The binder covers a patch of GILT (gamma interferon inducible lysosomal thiol reductase), here from a scarab beetle, where short stretches of helix meet surface loops. A proline and a leucine lie near a histidine, with a tyrosine-bearing loop alongside. All the structures and binding effects described here are computed, and none is measured.

The target sequence: MSRLLIPLLISIILGCSAQDNIKVSVFYESLCPDSIRFITQQLYPNYDAVSTYITVDFVPYGKATHTLNDGVWEFQCQHGPNECHGNMLQACALNIIEEQAVKVSFVNCVMSTAYPANDAYVEECADANGISWASIVQCVEDGSGGNLLAALGDRTHAVEPTITFVPTIIYDDVYDAALQSSSLTDFLGTVCGLLGREDC

The starting design, an 80-residue minibinder: MITDQLNDDLTEDEIFDIMRQLLRALHAGDPDAEEQIHRAPAFLRDRGLWDELEIFIYVYSNGGDEDTLDRKIAAYKAAQ

In silico complex, binder last:
């Protein structure tokens, strides 16, 4: 009687001092100056420094509501119906774009315009980023844009704790008030600290 | 043009007065109002005037009503 004892090597997982990829979810509104400020002054200028270490998850919806009426989504947005339209334009573009760098470039371009809900400005940003404006318009007009925006709204409303301020920045799907606060003034330092890197 | 008044030496109240002039011109149907209306948010953003930008965007995006502008300005000043 010889039972073959296979030695089970229990690998002790030593605490990782560095992360290689962090999901960065940005909950925002197309016509919110605080969202504009974060995207254009914190996220975009620092993106290249951390781009290989982060996944950016844009959620244009904000402090809004939506209802389904006779098969059609209706939205109410903090900055009026133009904000709903601007959010839907970005939701449609984000659904079309596959490459993260292009998503970040497009959102920064739109949020850097004089009025992010303006069709001509969004068209210019689409053209500059190689995105079909006609495809964005079709998405907005054929009901796809409403479905996309409602889904982003469901995601926004599911966040715990409830989002009361935009932009809300969430790392790896876990809200942290200190990280939220530091992201608004030092996104690069916040991300680098989470990565455990000094070379940021 | 109303936006010719925009410069780096304006007081906050002068900026609010320019906003009011733009909203009045828009409601009066002045032909230059649509050309000018987006110069104000661009000016405000470029100078980091984020609170003034919120006021203008909110009012313009919600029908451009001058009484709403005055309420937003009053609330902003009370919060300072």
């Amino acid at each position: 009687m010889s039972r073959l004892l296979i030695p089970l090597l229990i690998s002790i997982i030593l605490g990782c001092s560095a992360q290689d990829n962090i999901k960065v979810s940005v909950f925002y509104e197309s016509l919110c100056p605080d969202s504009i400020r974060f995207i254009t002054q914190q996220l975009y200028p620092n993106y290249d420094a951390v781009s290989t270490y982060i996944t950016v998850d844009f959620v244009p919806y904000g402090k809004a509501t939506h209802t389904l009426n006779d098969g059609v989504w209706e939205f109410q947005c903090q900055h009026g119906p133009n904000e709903c339209h601007g959010n839907m334009l970005q939701a449609c573009a984000l659904n079309i774009i596959e490459e993260q760098a292009v998503k970040v470039s497009f959102v920064n371009c739109v949020m850097s315009t004089a009025y992010p809900a303006n069709d001509a400005y969004v068209e210019e940003c689409a053209d500059a980023n190689g995105i079909s404006w006609a495809s964005i318009v079709q998405c907005v007009e054929d009901g796809s844009g409403g479905n996309l925006l409602a889904a982003l709204g469901d995601r926004t409303h599911a966040v715990e704790p409830t989002i009361t301020f935009v932009p809300t920045i969430i790392y790896d799907d876990v809200y942290d008030a200190a990280l939220q606060s530091s992201s608004l003034t030092d996104f690069l330092g916040t991300v680098c600290g989470l990565l455990g890197r000094e070379d940021c | 043009m109303i936006t010719d008044q925009l410069n780096d030496d304006l007081t906050e109240d002068e900026i609010f007065d320019i906003m009011r002039q733009l909203l009045r011109a828009l409601h009066a149907g002045d032909p230059d109002a649509e050309e000018q209306i987006h110069r104000a948010p661009a000016f405000l953003r470029d100078r980091g005037l984020w609170d003034e930008l919120e006021i203008f965007i909110y009012v313009y995006s919600n029908g451009g009503d001058e009484d709403t502008l005055d309420r937003k300005i009053a609330a902003y000043k009370a919060a300072q």

The binder meets this surface with its second and third helices. From helix 2, H38, P41 and R45 face the target's S112 to Y121 stretch. Helix 3 runs from W50, against the target's P33, I36 and R37, to S61, between the target's H79 and Y115. Each mutant is made from the best design so far, the parent, and compared with it.

Could you tell me whether R45E with E54Y improves affinity for the target?

Prediction: No, affinity drops sharply. In the parent, R45 hydrogen bonds to the backbone of target S112 and T113, while E54 lies against target P33 and H79 and hydrogen bonds to the histidine. The mutant cannot be placed reliably. Glutamate cannot donate hydrogen bonds as arginine does, and tyrosine is bulky, so either mutation could be responsible.

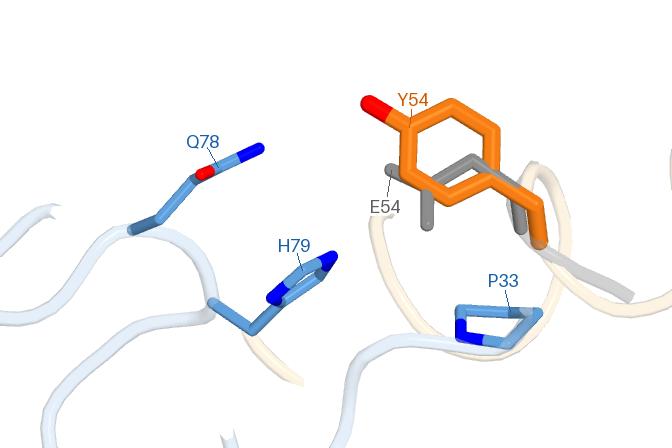
E54Y overlaid on the parent's pose near target P33, Q78 and H79, with the old side chain gray, the new one orange and target residues blue. These views use one predicted model apiece and draw its polar contacts as dashes; the text follows the consensus of the predictions, so the two can differ.

Does L53I with N62S favour or disfavour binding?

Prediction: It strongly disfavours binding. Both positions are on helix 3, where L53 rests on target P33 and N62 grazes the target's Q78 to G80 loop. No dependable pose emerges for the mutant. Isoleucine branches closer to the backbone and serine shortens the reach, but their effects cannot be separated.

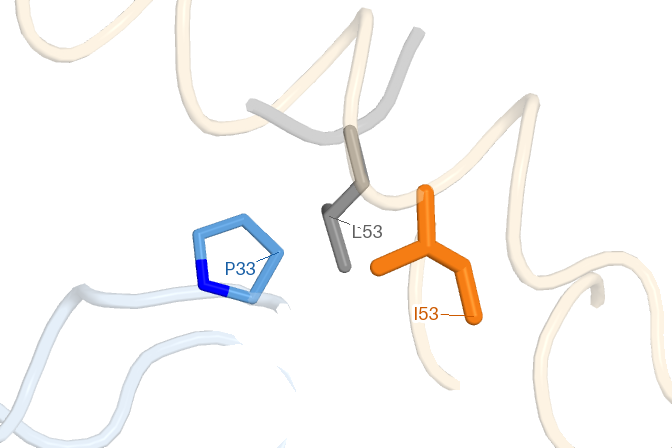
L53I beside target P33.

Does S61I cost us anything in binding?

Prediction: Yes, a great deal is lost. S61 tucks against target H79 and hydrogen bonds to target Y115. Isoleucine removes the hydroxyl and adds bulk, and the complex no longer models convincingly. This spot probably suits a small polar side chain.

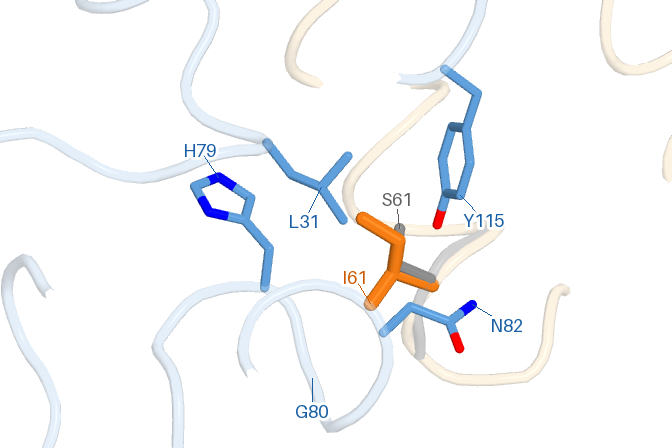
S61I overlaid on the parent's pose, among target L31, H79, N82 and Y115.

Does Y58F strengthen or weaken the complex?

Prediction: It does neither. Phenylalanine leans on target H79 just as tyrosine does, suggesting that the ring makes the contact and the hydroxyl is dispensable. The parent keeps Y58.

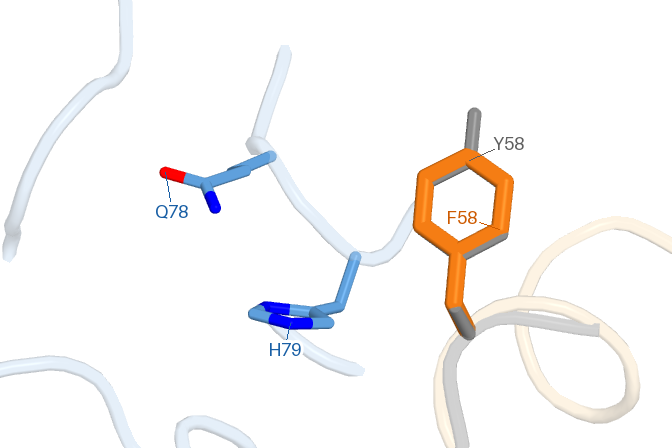
Y58F next to target Q78 and H79.

Is the binder improved by W50L with Y60F?

Prediction: It appears not; binding worsens greatly. W50 spreads across target P33, I36 and R37, and Y60 meets target Y115. The mutant's position on the target is uncertain. Leucine offers much less surface than tryptophan, a plausible cause, though the missing hydroxyl at 60 may also matter.

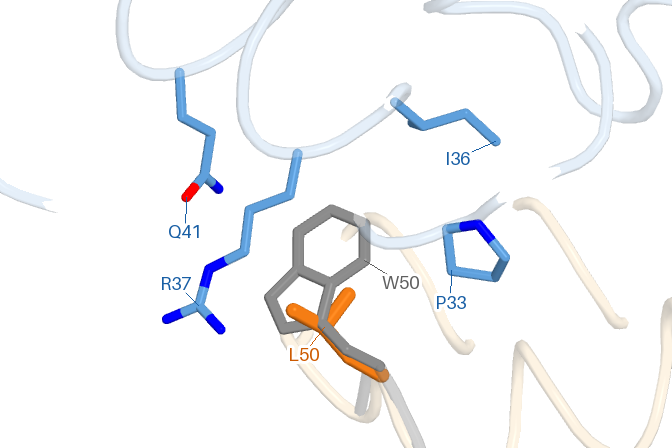
W50L overlaid on the parent's pose, facing target P33, I36, R37 and Q41.

Can you say whether E54D improves affinity?

Prediction: No, affinity falls steeply. Aspartate keeps the charge, the contact with target P33 and the hydrogen bond to target H79, but no longer nestles against that histidine. Being one carbon shorter, it probably fits less snugly. The hydrogen bond alone is apparently not enough.

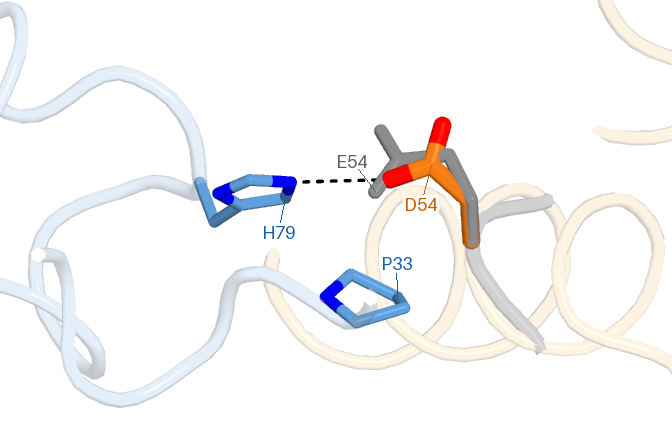
E54D with target P33 and H79.

Is Q5R with G48E favourable or unfavourable for binding?

Prediction: It favours binding. Both are loop positions with no lasting target contact in the parent. R5 still has none, and E48 only brushes target Q41. These contacts do not explain the gain, and neither mutation can claim it alone. Both carry forward into the new parent.

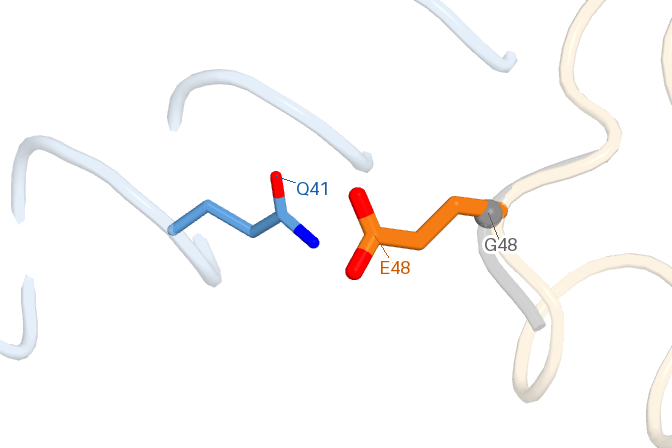
G48E near target Q41.

Do A28D and R71A together cost any binding?

Prediction: No cost; binding holds. These positions, on helices 1 and 4, stay clear of the target before and after, which may be why the shift toward negative charge is tolerated. The parent is unchanged.

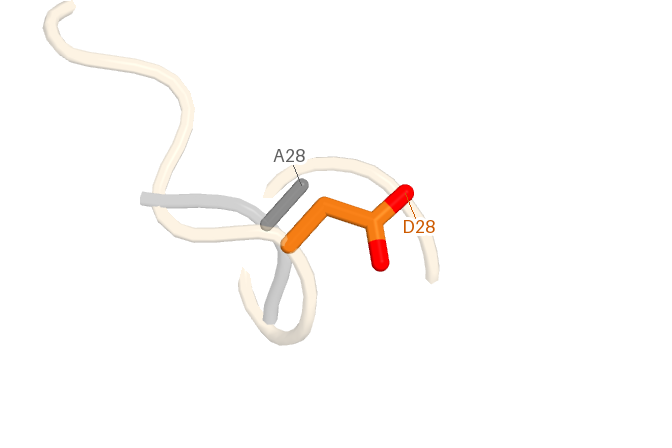
A28D, with no target residue close enough to draw.

Is the complex stronger or weaker with E54Q and N62R?

Prediction: Much weaker. Glutamine removes the charge from the residue that meets target P33 and H79, while arginine puts a long, positive side chain where N62 skims the target's Q78 to G80 loop. With no trustworthy pose for the mutant, the blame cannot be assigned.

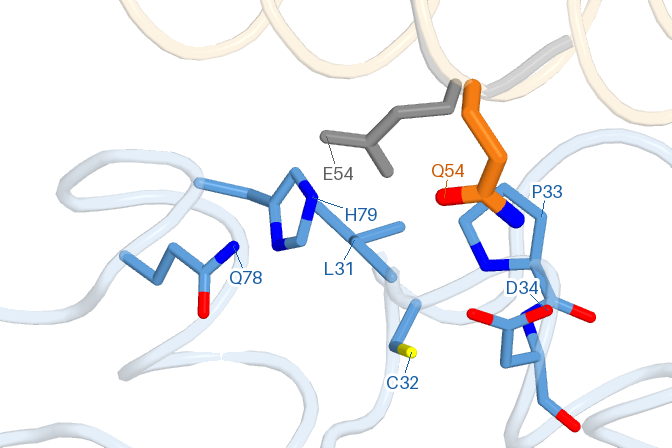
E54Q overlaid on the parent's pose, near target P33, D34, Q78 and H79.

Does E48N make this a better binder?

Prediction: It appears not; binding is far worse. Asparagine forms a hydrogen bond to target Q41, which glutamate only brushes, so the contacts do not account for the loss. Glutamate's negative charge or its effect on the binder's loop may matter more than that bond.

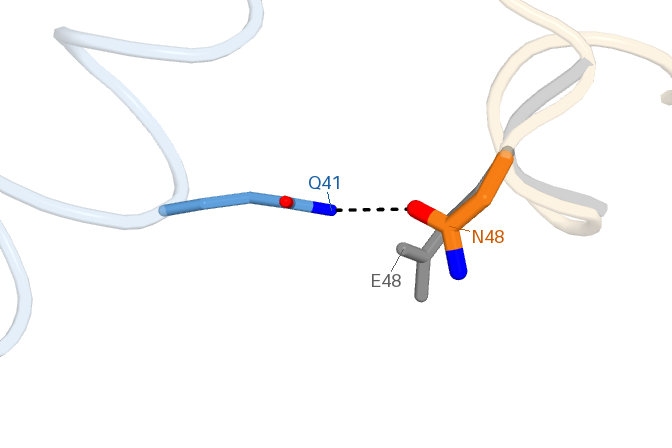
E48N beside target Q41.

Would you tell me whether E54H with I57L improves affinity?

Prediction: No, affinity drops a long way. Like aspartate, H54 keeps the P33 contact and the hydrogen bond to target H79 but stops lying against H79. At binder position 57, leucine retains target L31 and trades H79 for P33 and Y115. Binder S61 gains a hydrogen bond to the H79 backbone, while binder H38 loses target N118. A looser fit around H79 may be the problem, though either mutation could cause it.

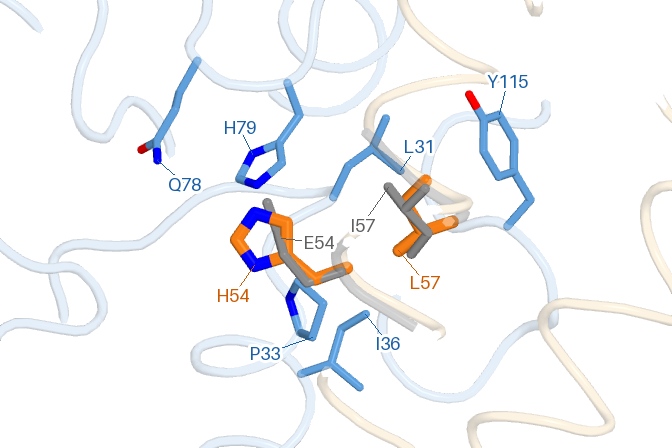
I57L and E54H among target L31, P33, H79 and Y115.

Does the pairing of L53Y and Y60E favour or disfavour binding?

Prediction: It disfavours binding heavily. Y53 leaves target P33 for I36 and hydrogen bonds to the target's A114 backbone. E60 swaps ring contact with target Y115 for hydrogen bonds to Y115 and N82. Binder S61 gains bonds to the target backbone but no longer rests on H79, and binder H38 loses its N118 contact and its bond to target Y121. The new polar contacts seemingly fail to repay what is displaced.

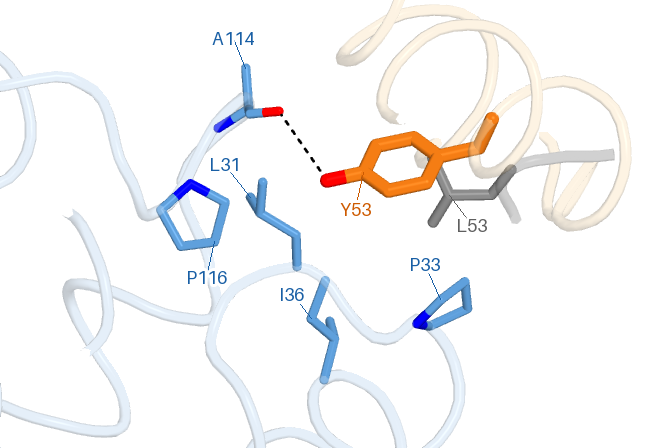
L53Y with target L31, P33, I36, A114 and P116.

Is there a binding cost to P41F?

Prediction: No, it gains binding. On helix 2, proline only just reaches target A114. Phenylalanine sits against both A114 and Y115, and binder I57 now meets Y115 too. The larger ring probably buries more of this loop's nonpolar surface. P41F joins the parent.

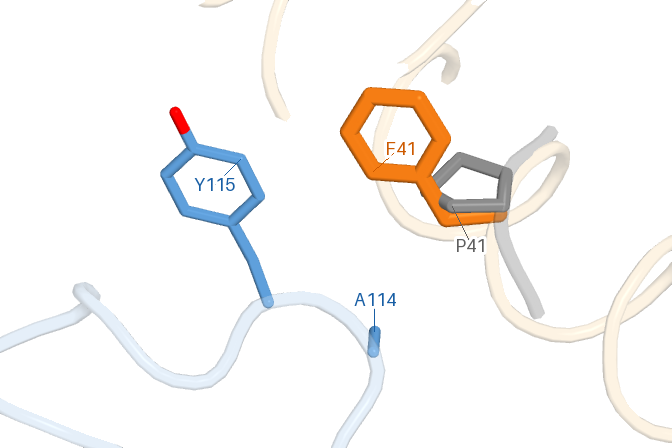
P41F beside target A114 and Y115.

Does Y60I strengthen or weaken the complex?

Prediction: It weakens it considerably. Tyrosine lies against target Y115, which isoleucine hardly reaches. Binder I57 also loses Y115, S61 slips off target H79, and N62 loses a hydrogen bond it makes in this parent to the target's G80 backbone. The long aromatic side chain seems to help seat this end of helix 3.

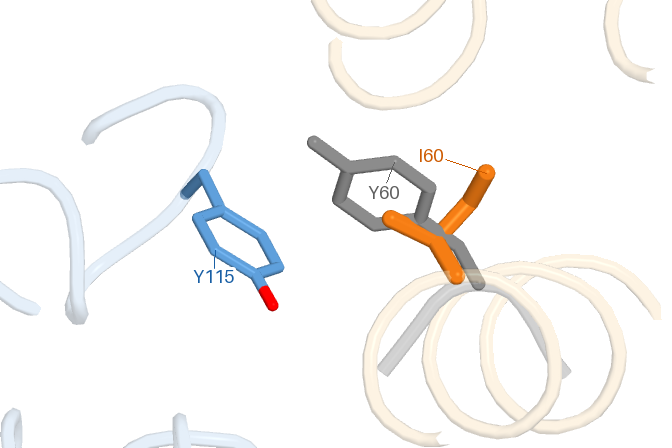
Y60I next to target Y115.

Is the binder improved by S61Y?

Prediction: It appears not; binding worsens drastically. Serine's place between target H79 and Y115 goes to a large ring, and no reliable pose results. Tyrosine has a hydroxyl and still fares as badly as isoleucine, which points to size as the likely limit.

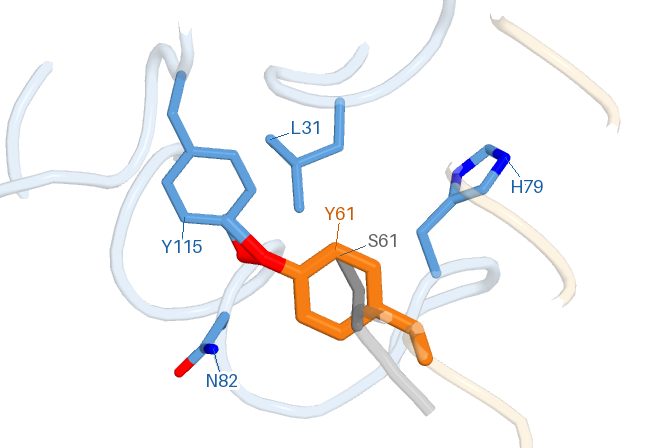
S61Y overlaid on the parent's pose, among target L31, H79, N82 and Y115.

Could you tell me whether E54Q with Y60I improves affinity?

Prediction: No, affinity drops. Q54 keeps target P33 but lets go of H79, I60 leaves target Y115, and binder N62 again loses its bond to target G80. Yet the decline is milder than with Y60I alone. The contacts do not explain this, and it cautions against treating the charge at 54 as essential.

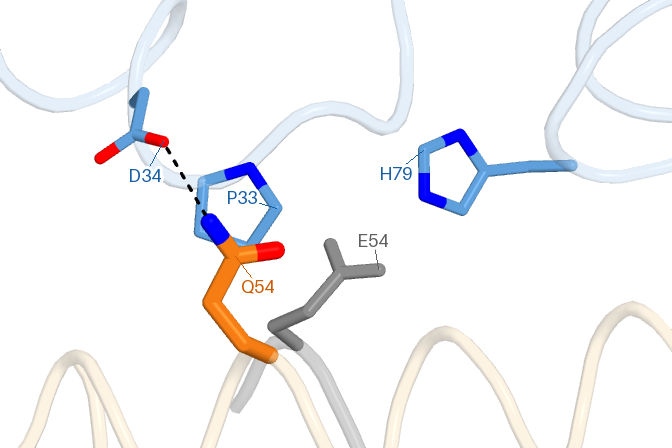
E54Q near target P33, D34 and H79.

Does L53F with E54T favour or disfavour binding?

Prediction: It does neither. T54 gives up target H79 and only grazes P33, while F53 keeps P33 and extends to target I36. Binder N62 picks up H79 and R45 bonds to the target's M111 backbone, though F41 loses target A114. The new contacts may offset the lost ones, so E54 seems replaceable in the right company. The parent stands.

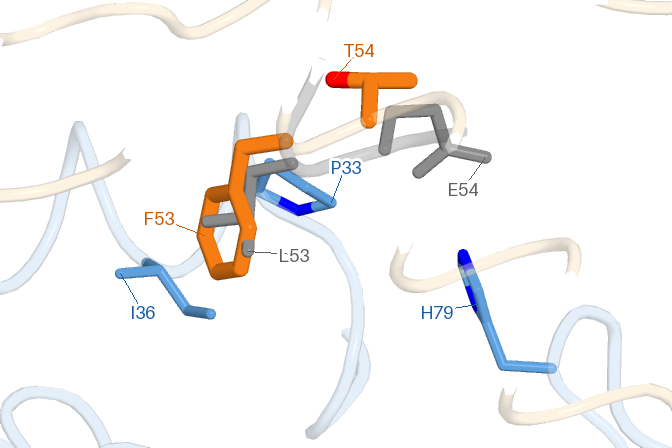
E54T and L53F with target P33, I36 and H79.

The best design carries Q5R, P41F and G48E. It has a confidently modelled interface and is predicted to bind far better than the start.

Its sequence: MITDRLNDDLTEDEIFDIMRQLLRALHAGDPDAEEQIHRAFAFLRDRELWDELEIFIYVYSNGGDEDTLDRKIAAYKAAQ

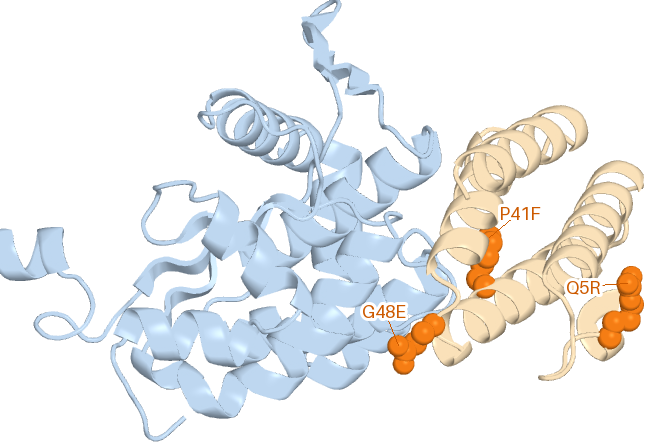
The final complex, with the target pale blue, the binder pale orange and side chains that differ from the start as orange spheres.

What does this target want? The predictions favor nonpolar cover on its L31, P33 and I36, supplied by binder W50, L53 and I57, and aromatic side chains around its Y115, supplied by binder F41 and Y60. Beside target H79, they favor a small serine at binder position 61 and accept either tyrosine or phenylalanine at 58. Glutamate is the safest choice at 54, and it beats asparagine at 48. Binder H38, R45 and N62 supply hydrogen bonds to target Y121, the S112 and T113 backbone and the G80 backbone, respectively, though none is tested alone.

The predictions argue against bulk at binder position 61, isoleucine in place of the ring at 60, and shortening E54 on its own. They also warn against counting on a new hydrogen bond to improve a design, especially when it comes at the expense of a close fit.